Antibody variants against the NTF2 domain of a fission yeast G3BP-like protein

The target was the NTF2 domain of a putative G3BP-like protein from Schizosaccharomyces pombe. The site covered a helical surface, its adjoining loops and a neighbouring strand edge.

Target sequence: IGWMFVQEYYTYLNKEPNRLHCFYTKKSTLIHGDEGESISLCHGQQEIHNKILDLDFQNCKVLISNVDSLASSNGGIVIQVLGEMSNKGKLSRKFAQTFFLAEQPNGYFVLNDIFRF

Starting antibody Fv: VH: EVQLVESGGGLVQPGGSLRLSCAASGFTDDSFFMNWVRQAPGKGLEWVGEIFVASIIHTTHYAESVKGRFTISRDDSKNSLYLQMNSLKTEDTAVYYCARLTIEYDPERGRYYTRFPWGQGTTVTVSS VL: DIVMTQTPLSLSVTPGQPASISCKSSQSLLSSSGRNLLNWVLQKPGQSPQRLIYEGSIRDSGVPDRFSGSGSGTDFTLKISRVEAEDVGVYYCMQYYYFLTFGQGTKLEIK

Here is the predicted structure of the unmutated complex.
Amino acid sequence: IGWMFVQEYYTYLNKEPNRLHCFYTKKSTLIHGDEGESISLCHGQQEIHNKILDLDFQNCKVLISNVDSLASSNGGIVIQVLGEMSNKGKLSRKFAQTFFLAEQPNGYFVLNDIFRF
Amino acid sequence: EVQLVESGGGLVQPGGSLRLSCAASGFTDDSFFMNWVRQAPGKGLEWVGEIFVASIIHTTHYAESVKGRFTISRDDSKNSLYLQMNSLKTEDTAVYYCARLTIEYDPERGRYYTRFPWGQGTTVTVSS
Amino acid sequence: DIVMTQTPLSLSVTPGQPASISCKSSQSLLSSSGRNLLNWVLQKPGQSPQRLIYEGSIRDSGVPDRFSGSGSGTDFTLKISRVEAEDVGVYYCMQYYYFLTFGQGTKLEIK
Repeated sequence: IGWMFVQEYYTYLNKEPNRLHCFYTKKSTLIHGDEGESISLCHGQQEIHNKILDLDFQNCKVLISNVDSLASSNGGIVIQVLGEMSNKGKLSRKFAQTFFLAEQPNGYFVLNDIFRF
Repeated sequence: EVQLVESGGGLVQPGGSLRLSCAASGFTDDSFFMNWVRQAPGKGLEWVGEIFVASIIHTTHYAESVKGRFTISRDDSKNSLYLQMNSLKTEDTAVYYCARLTIEYDPERGRYYTRFPWGQGTTVTVSS
Repeated sequence: DIVMTQTPLSLSVTPGQPASISCKSSQSLLSSSGRNLLNWVLQKPGQSPQRLIYEGSIRDSGVPDRFSGSGSGTDFTLKISRVEAEDVGVYYCMQYYYFLTFGQGTKLEIK
């Protein structure tokens, strides 16, 4: 279950990053930064979209090392991804990304997204 | 080939409800990105909302003018898109189109692009 | 919202003559991958909209080569090198950078 979501997410990140915002809603929050970096939280789909565009993903290749998923409160799913990411043909960097998928009547959306190099 | 056919339009009084359907054929995966777009008489095109489904992800988004009144849903077993319209107003009078955002491969450019096929439309009239 | 502004709103052209339609967006439609997220669509009388040009400049399958799109970022142009009777209809630019918005439309008439 978690593997299918993760595969779709990084496929869109590679092929159509301008559409990643569709995984989120106005209730969602996102953190994206380096280890130890002091950064502001992105609130809502519009800020998340703007942040994703600012990251400038171009031919970004992701190699996934681990995917763990756990059932959580209210039907939610916590997913942790460990992997390496190479953007614009540059040297790959290790990362950790944690998603919380919140349940809604016909499926899920990404409520929380935490990414750190 | 994706084909899109809208249905369910008609005459309705202000404050009433109506459900539009869009039958889609020619696609087989669970991933889809569908939109409703409308055109009031003598006016231009206006986006109404979207539904995005990928794996277990399911999200919807709406234009401010219809938020809280319109609901977009999908019936996986029938490959049908629905637009439930409640609390209708005279300004909701329009031809309603469904449109799919598809990602297709361009062999000449060696990359993917976004295609946007349209249905034929169904007419909704909201009047006293 | 991203506002799309078309000029002119109406265009009357003698058959065989060129036509040009301008579309301006309130913000850049250029994606991080270098693609312009803008389509041109034509709505012929009594028909649904159909795509002519995608990514600002690429003709859709079956579109005659007399149609060309150009521009980038915020400014886009659709040109018809020699207008024919079948080209009558309303032309819209449509952005899909963030949700969808459309220009007001340009009605093309013969004469």

Numbering is sequential along each chain. Antibody residues are labelled heavy or light, and unlabelled residues belong to the target. All structures and binding effects here were computed, not measured. Each step was made on, and compared with, the best variant so far, called the working design.

1. Heavy S55K was predicted to be beneficial and was carried forward. Serine at this CDR-H2 position had touched only Met4. Lysine kept that contact and added a backbone-mediated hydrogen bond with Glu8, while heavy Glu50 gained a salt bridge to Arg19. A long, positive side chain may suit the surroundings of acidic Glu8.

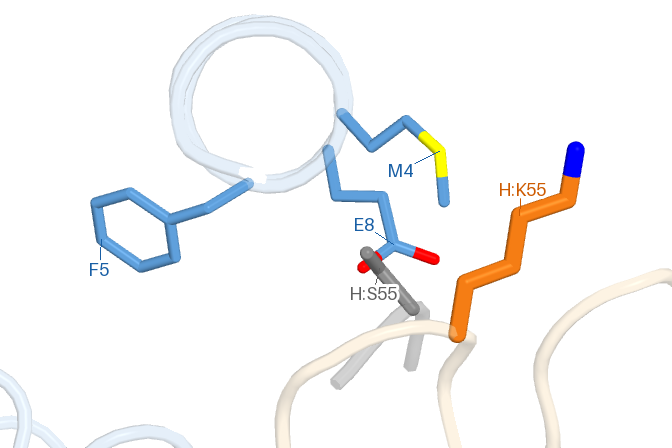
Heavy S55K beside Met4, Phe5 and Glu8, with the old side chain gray, the new one orange and target residues blue. Each close-up shows one of several predicted models, with close polar atoms joined by dashes; a bond that most other predictions lack is treated as absent in the text.

2. With heavy F52L, K55P, H58S and Y105F together, predicted affinity fell sharply, and the set was dropped. Heavy Leu52 still met Cys22 and Phe23 but lost the aromatic ring's contact with Tyr12. Heavy Pro55, lacking a backbone NH, gave up the Glu8 hydrogen bond, and heavy Ser58 lost Gly107. Heavy position 105 stayed off the interface. The damage probably arose in CDR-H2, though no mutation was isolated.

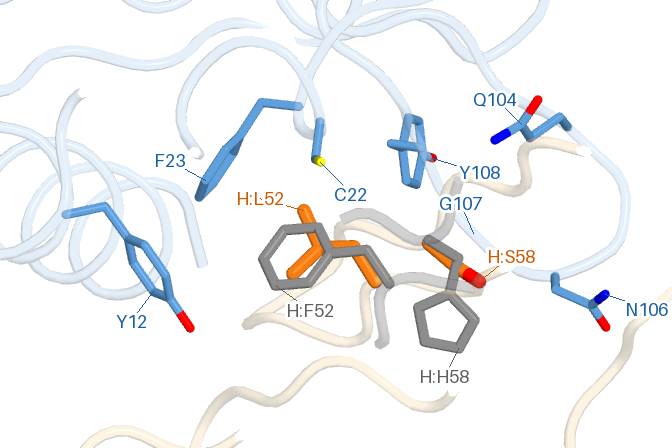
Heavy H58S and F52L with Tyr12, Cys22, Phe23, Asn106 and Tyr108.

3. Predicted affinity rose with heavy H58V, which joined the working design. Like histidine, valine lay against Asn106 and Gly107 and paired its backbone with that of Tyr108. A hydrogen bond to the Asn106 backbone gave way to a backbone-mediated one with Gln104. Valine favors extended conformations, which may have steadied this strand pairing.

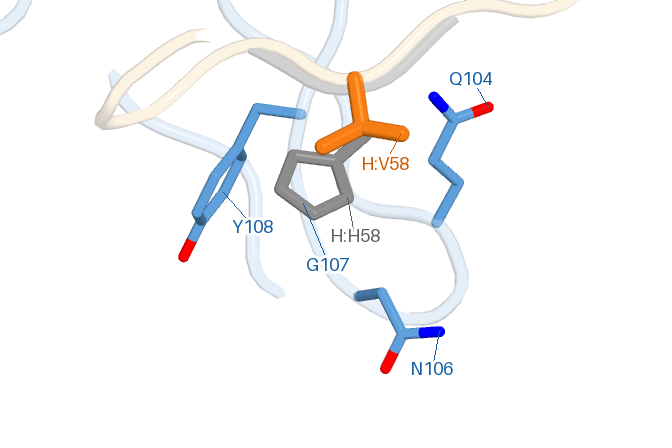
Heavy H58V beside Gln104, Asn106, Gly107 and Tyr108.

4. Light Y98F, in CDR-L3, was predicted to be neutral and was not kept. Either ring rested against His21, Gln45, Gln46 and His49, suggesting that the hydroxyl contributed little.

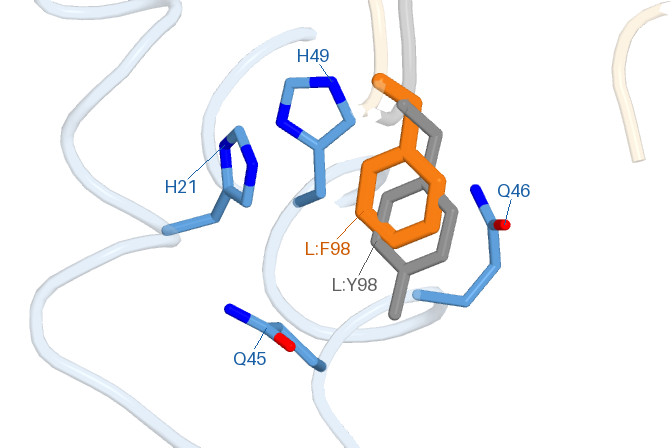
Light Y98F among His21, Gln45, Gln46 and His49.

5. Light Y97F was predicted to be deleterious, so tyrosine stayed. It had touched His49 and Leu53, with a backbone-mediated hydrogen bond to His49. Phenylalanine retained Leu53 but exchanged both His49 interactions for similar ones with Asn18. That shift may have mattered more than the hydroxyl itself.

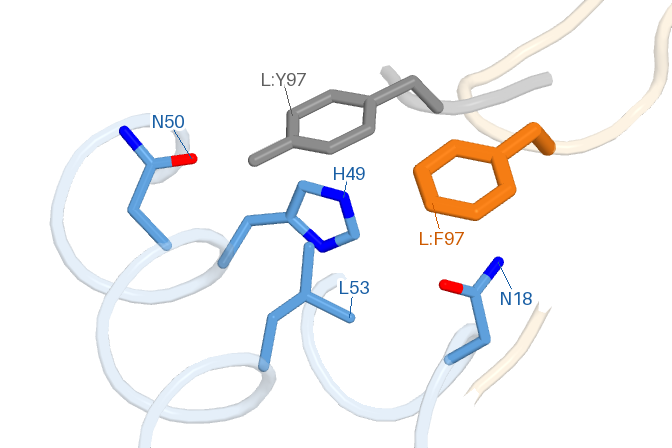
Light Y97F near Asn18, His49 and Leu53.

6. Heavy I56V with light S32N, Y97F and Y98F raised predicted affinity slightly, and all four entered the working design. Heavy Val56 preserved isoleucine's contacts with Ile1, Met4, Phe5 and Tyr108. Light Asn32 kept serine's hydrogen bond to the Leu53 backbone and also reached Asp56 and Gln58. Both phenylalanines held the tyrosines' contacts, this time including His49 at light position 97. No single mutation could be credited.

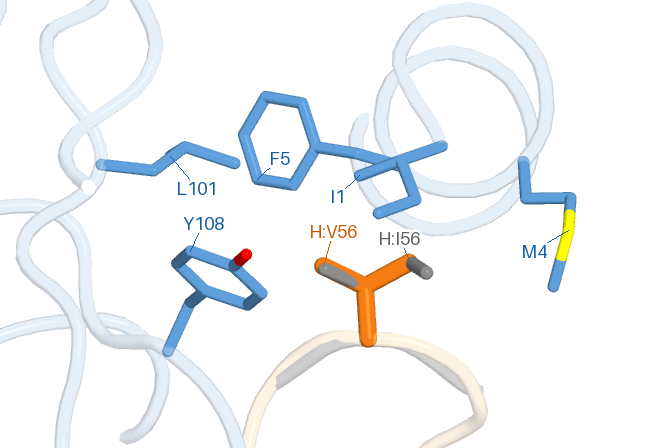
Heavy I56V with Ile1, Met4, Phe5 and Tyr108.

7. Light F98L lowered predicted affinity and was discarded. Leucine reached His21 and His49 but not Gln45 or Gln46, and neighbouring light Phe99 lost His21 and Gln45. Since tyrosine and phenylalanine had performed alike, this patch appeared to prefer a broad aromatic face.

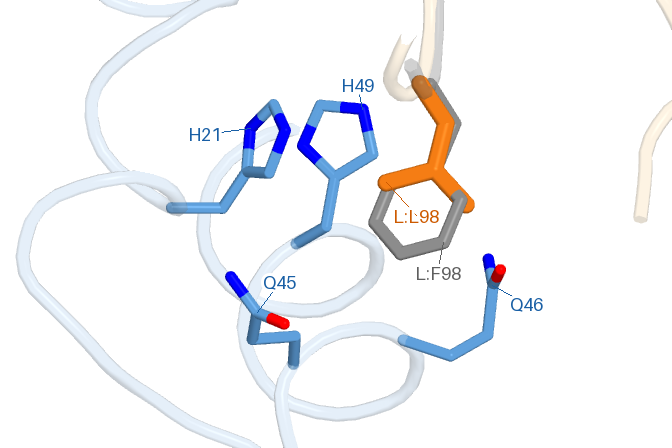
Light F98L among His21, Gln45, Gln46 and His49.

8. The reversion light N32S, in CDR-L1, left predicted affinity about level, and asparagine stayed. Serine still engaged Asp56 and Gln58, and hydrogen-bonded to the backbone of Phe57 instead of Leu53. Either small polar residue seemed able to find a partner here.

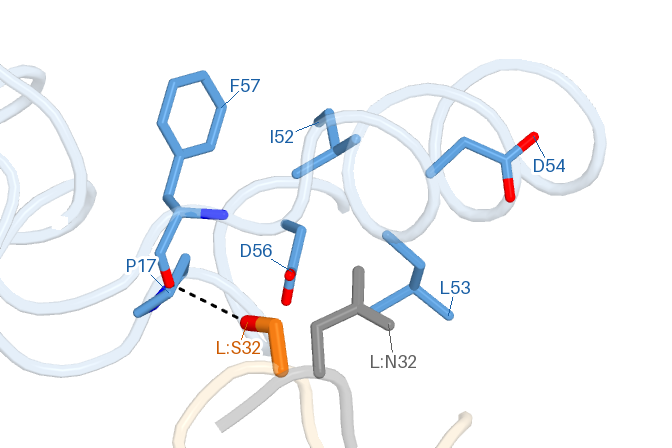
Light N32S near Leu53, Asp56 and Phe57.

9. Light L37S was predicted to be deleterious and was set aside. Leucine had leaned on Asn18, whereas serine made no lasting target contact. It was probably too short to fill that space.

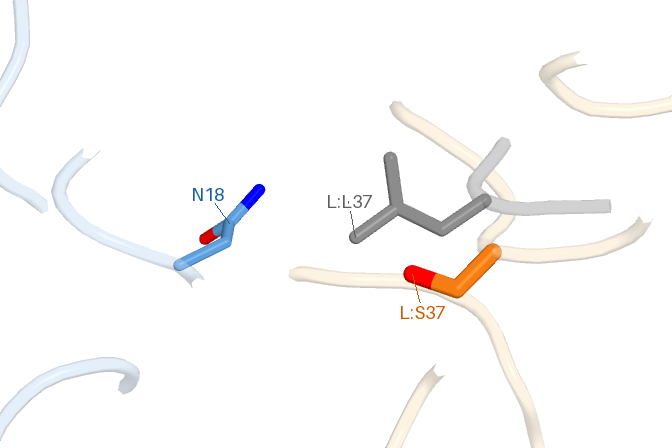
Light L37S beside Asn18.

10. When heavy A54I, V56I and R115P were combined with light S31N, predicted affinity fell, and none was kept. Heavy Ile54 reached Glu8, Tyr12 and Phe23, where alanine had only grazed Glu8, but heavy Ile56 held only Tyr108 and heavy Phe33 lost Tyr12. Light Asn31 hydrogen-bonded to Glu16, and heavy position 115 remained out of contact. Isoleucine had fitted heavy position 56 earlier, so the bulk of heavy Ile54 may have displaced the loop, although this was not tested alone.

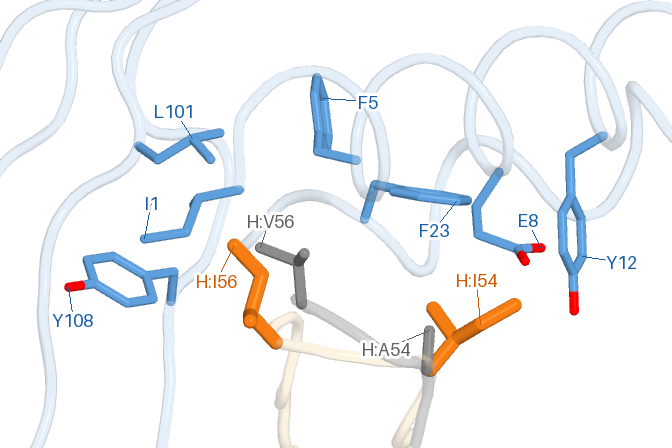
Heavy V56I and A54I with Phe5, Glu8, Tyr12, Phe23 and Tyr108.

11. The reversion light F97Y was predicted to be neutral, so phenylalanine remained. Both rings touched His49 and Leu53 and kept the hydrogen bond with His49. Taken with step 5, this suggested that any preference for tyrosine depended on the surrounding sequence.

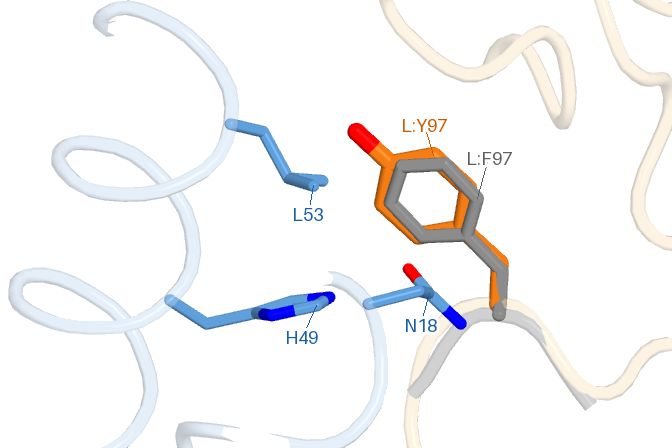
Light F97Y near Asn18, His49 and Leu53.

12. Heavy A54G, V58S and E108D plus light S33K were predicted to be deleterious as a group and were dropped. Heavy Ser58 kept the Tyr108 pairing but lost Gln104 and Gly107. Heavy Gly54, like alanine, only brushed Glu8, and heavy position 108 stayed clear of the target. Light Lys33 made new contacts with Asn14 and Lys15. A more flexible CDR-H2 might have outweighed those gains, but the effects could not be separated.

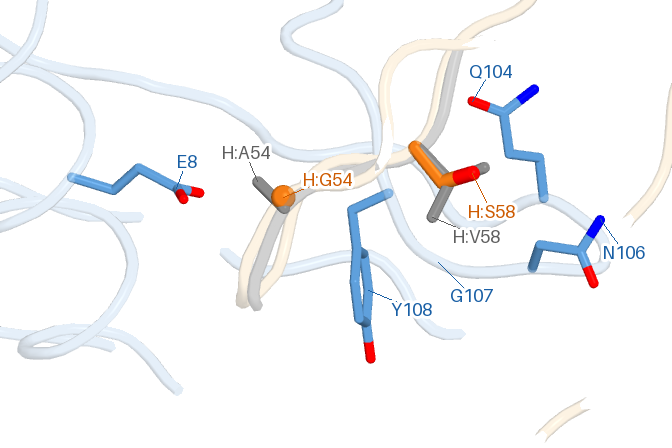
Heavy V58S and A54G with Glu8, Gln104, Gly107 and Tyr108.

13. Predicted affinity hardly moved with light S33N, which was not adopted. Serine had lacked a stable partner, and asparagine hydrogen-bonded to Gln58. However, light Asn32 lost its own bond to Gln58, so the changes may have cancelled.

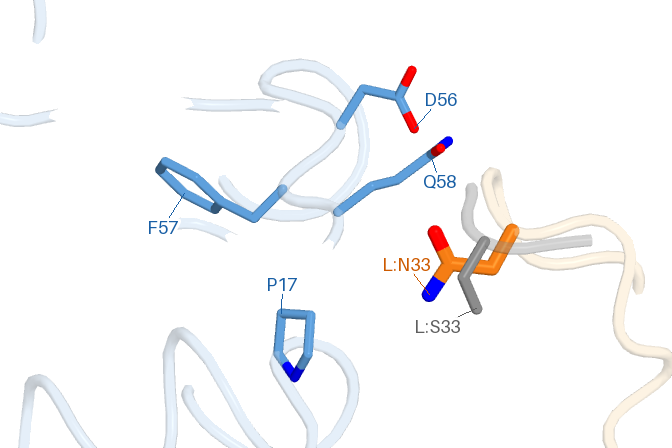
Light S33N near Asp56, Phe57 and Gln58.

14. Heavy I103L, in CDR-H3, reduced predicted affinity, and isoleucine was retained. Both isomers touched Glu16, so the local contacts did not explain the result. Contacts with Asn18, Gln45 and Gln58 were lost elsewhere, possibly reflecting a small shift of the antibody.

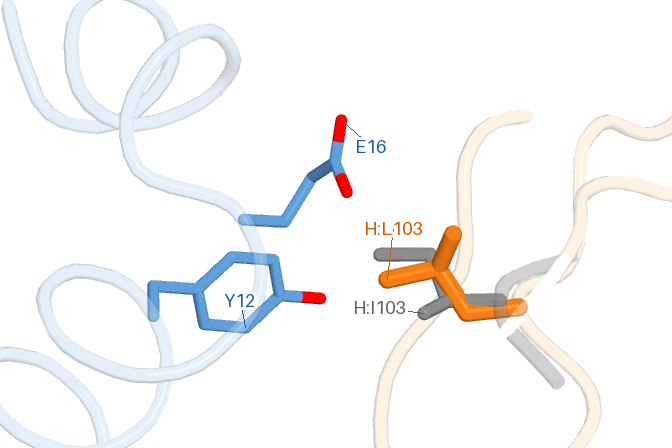
Heavy I103L beside Tyr12 and Glu16.

15. Heavy F33Q, in CDR-H1, was predicted to be deleterious and was rejected. The ring had nestled against Tyr12, Arg19 and Cys22, while glutamine offered only a hydrogen bond to Arg19. The salt bridge from heavy Glu50 to Arg19 also disappeared. A polar bond apparently could not replace the aromatic packing.

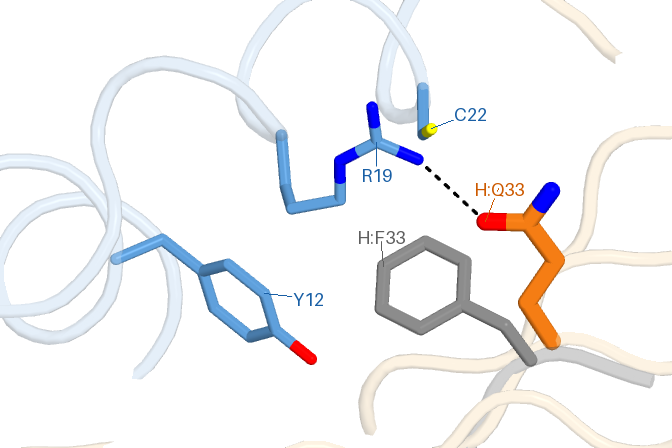
Heavy F33Q among Tyr12, Arg19 and Cys22.

16. With heavy Y112W, predicted affinity fell, leaving the working design unchanged. Tryptophan kept tyrosine's contact with Lys15 and added Thr11, but heavy Val56 lost Met4 and light Phe97 no longer lay against His49. Accommodating the larger ring may have disturbed the fit elsewhere.

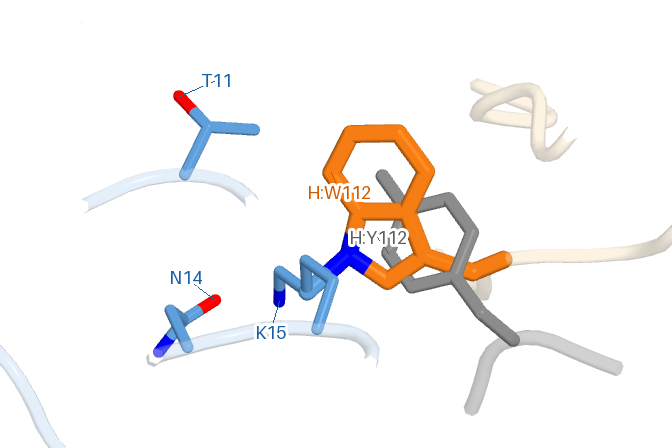
Heavy Y112W near Thr11, Asn14 and Lys15.

The best design overall was the one from step 6, with predicted affinity far above that of the start. It carried heavy S55K, I56V and H58V and light S32N, Y97F and Y98F.

Final sequence: VH: EVQLVESGGGLVQPGGSLRLSCAASGFTDDSFFMNWVRQAPGKGLEWVGEIFVAKVIVTTHYAESVKGRFTISRDDSKNSLYLQMNSLKTEDTAVYYCARLTIEYDPERGRYYTRFPWGQGTTVTVSS VL: DIVMTQTPLSLSVTPGQPASISCKSSQSLLSNSGRNLLNWVLQKPGQSPQRLIYEGSIRDSGVPDRFSGSGSGTDFTLKISRVEAEDVGVYYCMQYFFFLTFGQGTKLEIK

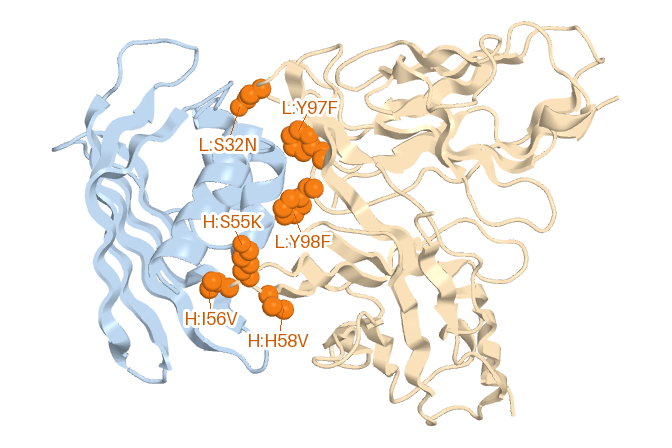
The whole final complex, with the target pale blue, the antibody pale orange and side chains that differ from the start as orange spheres.

For this target, the predictions favored a CDR-H2 that paired its backbone with Tyr108 and presented β-branched hydrophobic residues at heavy positions 56 to 58, with lysine at heavy 55 beside Met4 and Glu8. On the helices, they favored aromatic rings: heavy Phe33 and probably heavy Phe52 against Tyr12 and Cys22, and phenylalanine or tyrosine at light 97 and 98 around His49, with tyrosine the safer choice at light 97. Light Leu37, heavy Ile103 and heavy Tyr112 each outperformed the one alternative tried, while light 32 and 33 accepted serine or asparagine.

The predictions argued against swapping interface rings for aliphatic or polar side chains, shortening light Leu37 or enlarging heavy Tyr112. Serine at heavy 58, proline at heavy 55 and replacements of heavy Ala54 also looked unfavorable, though they were tried only in combinations. A new contact tended not to help when established ones were lost with it.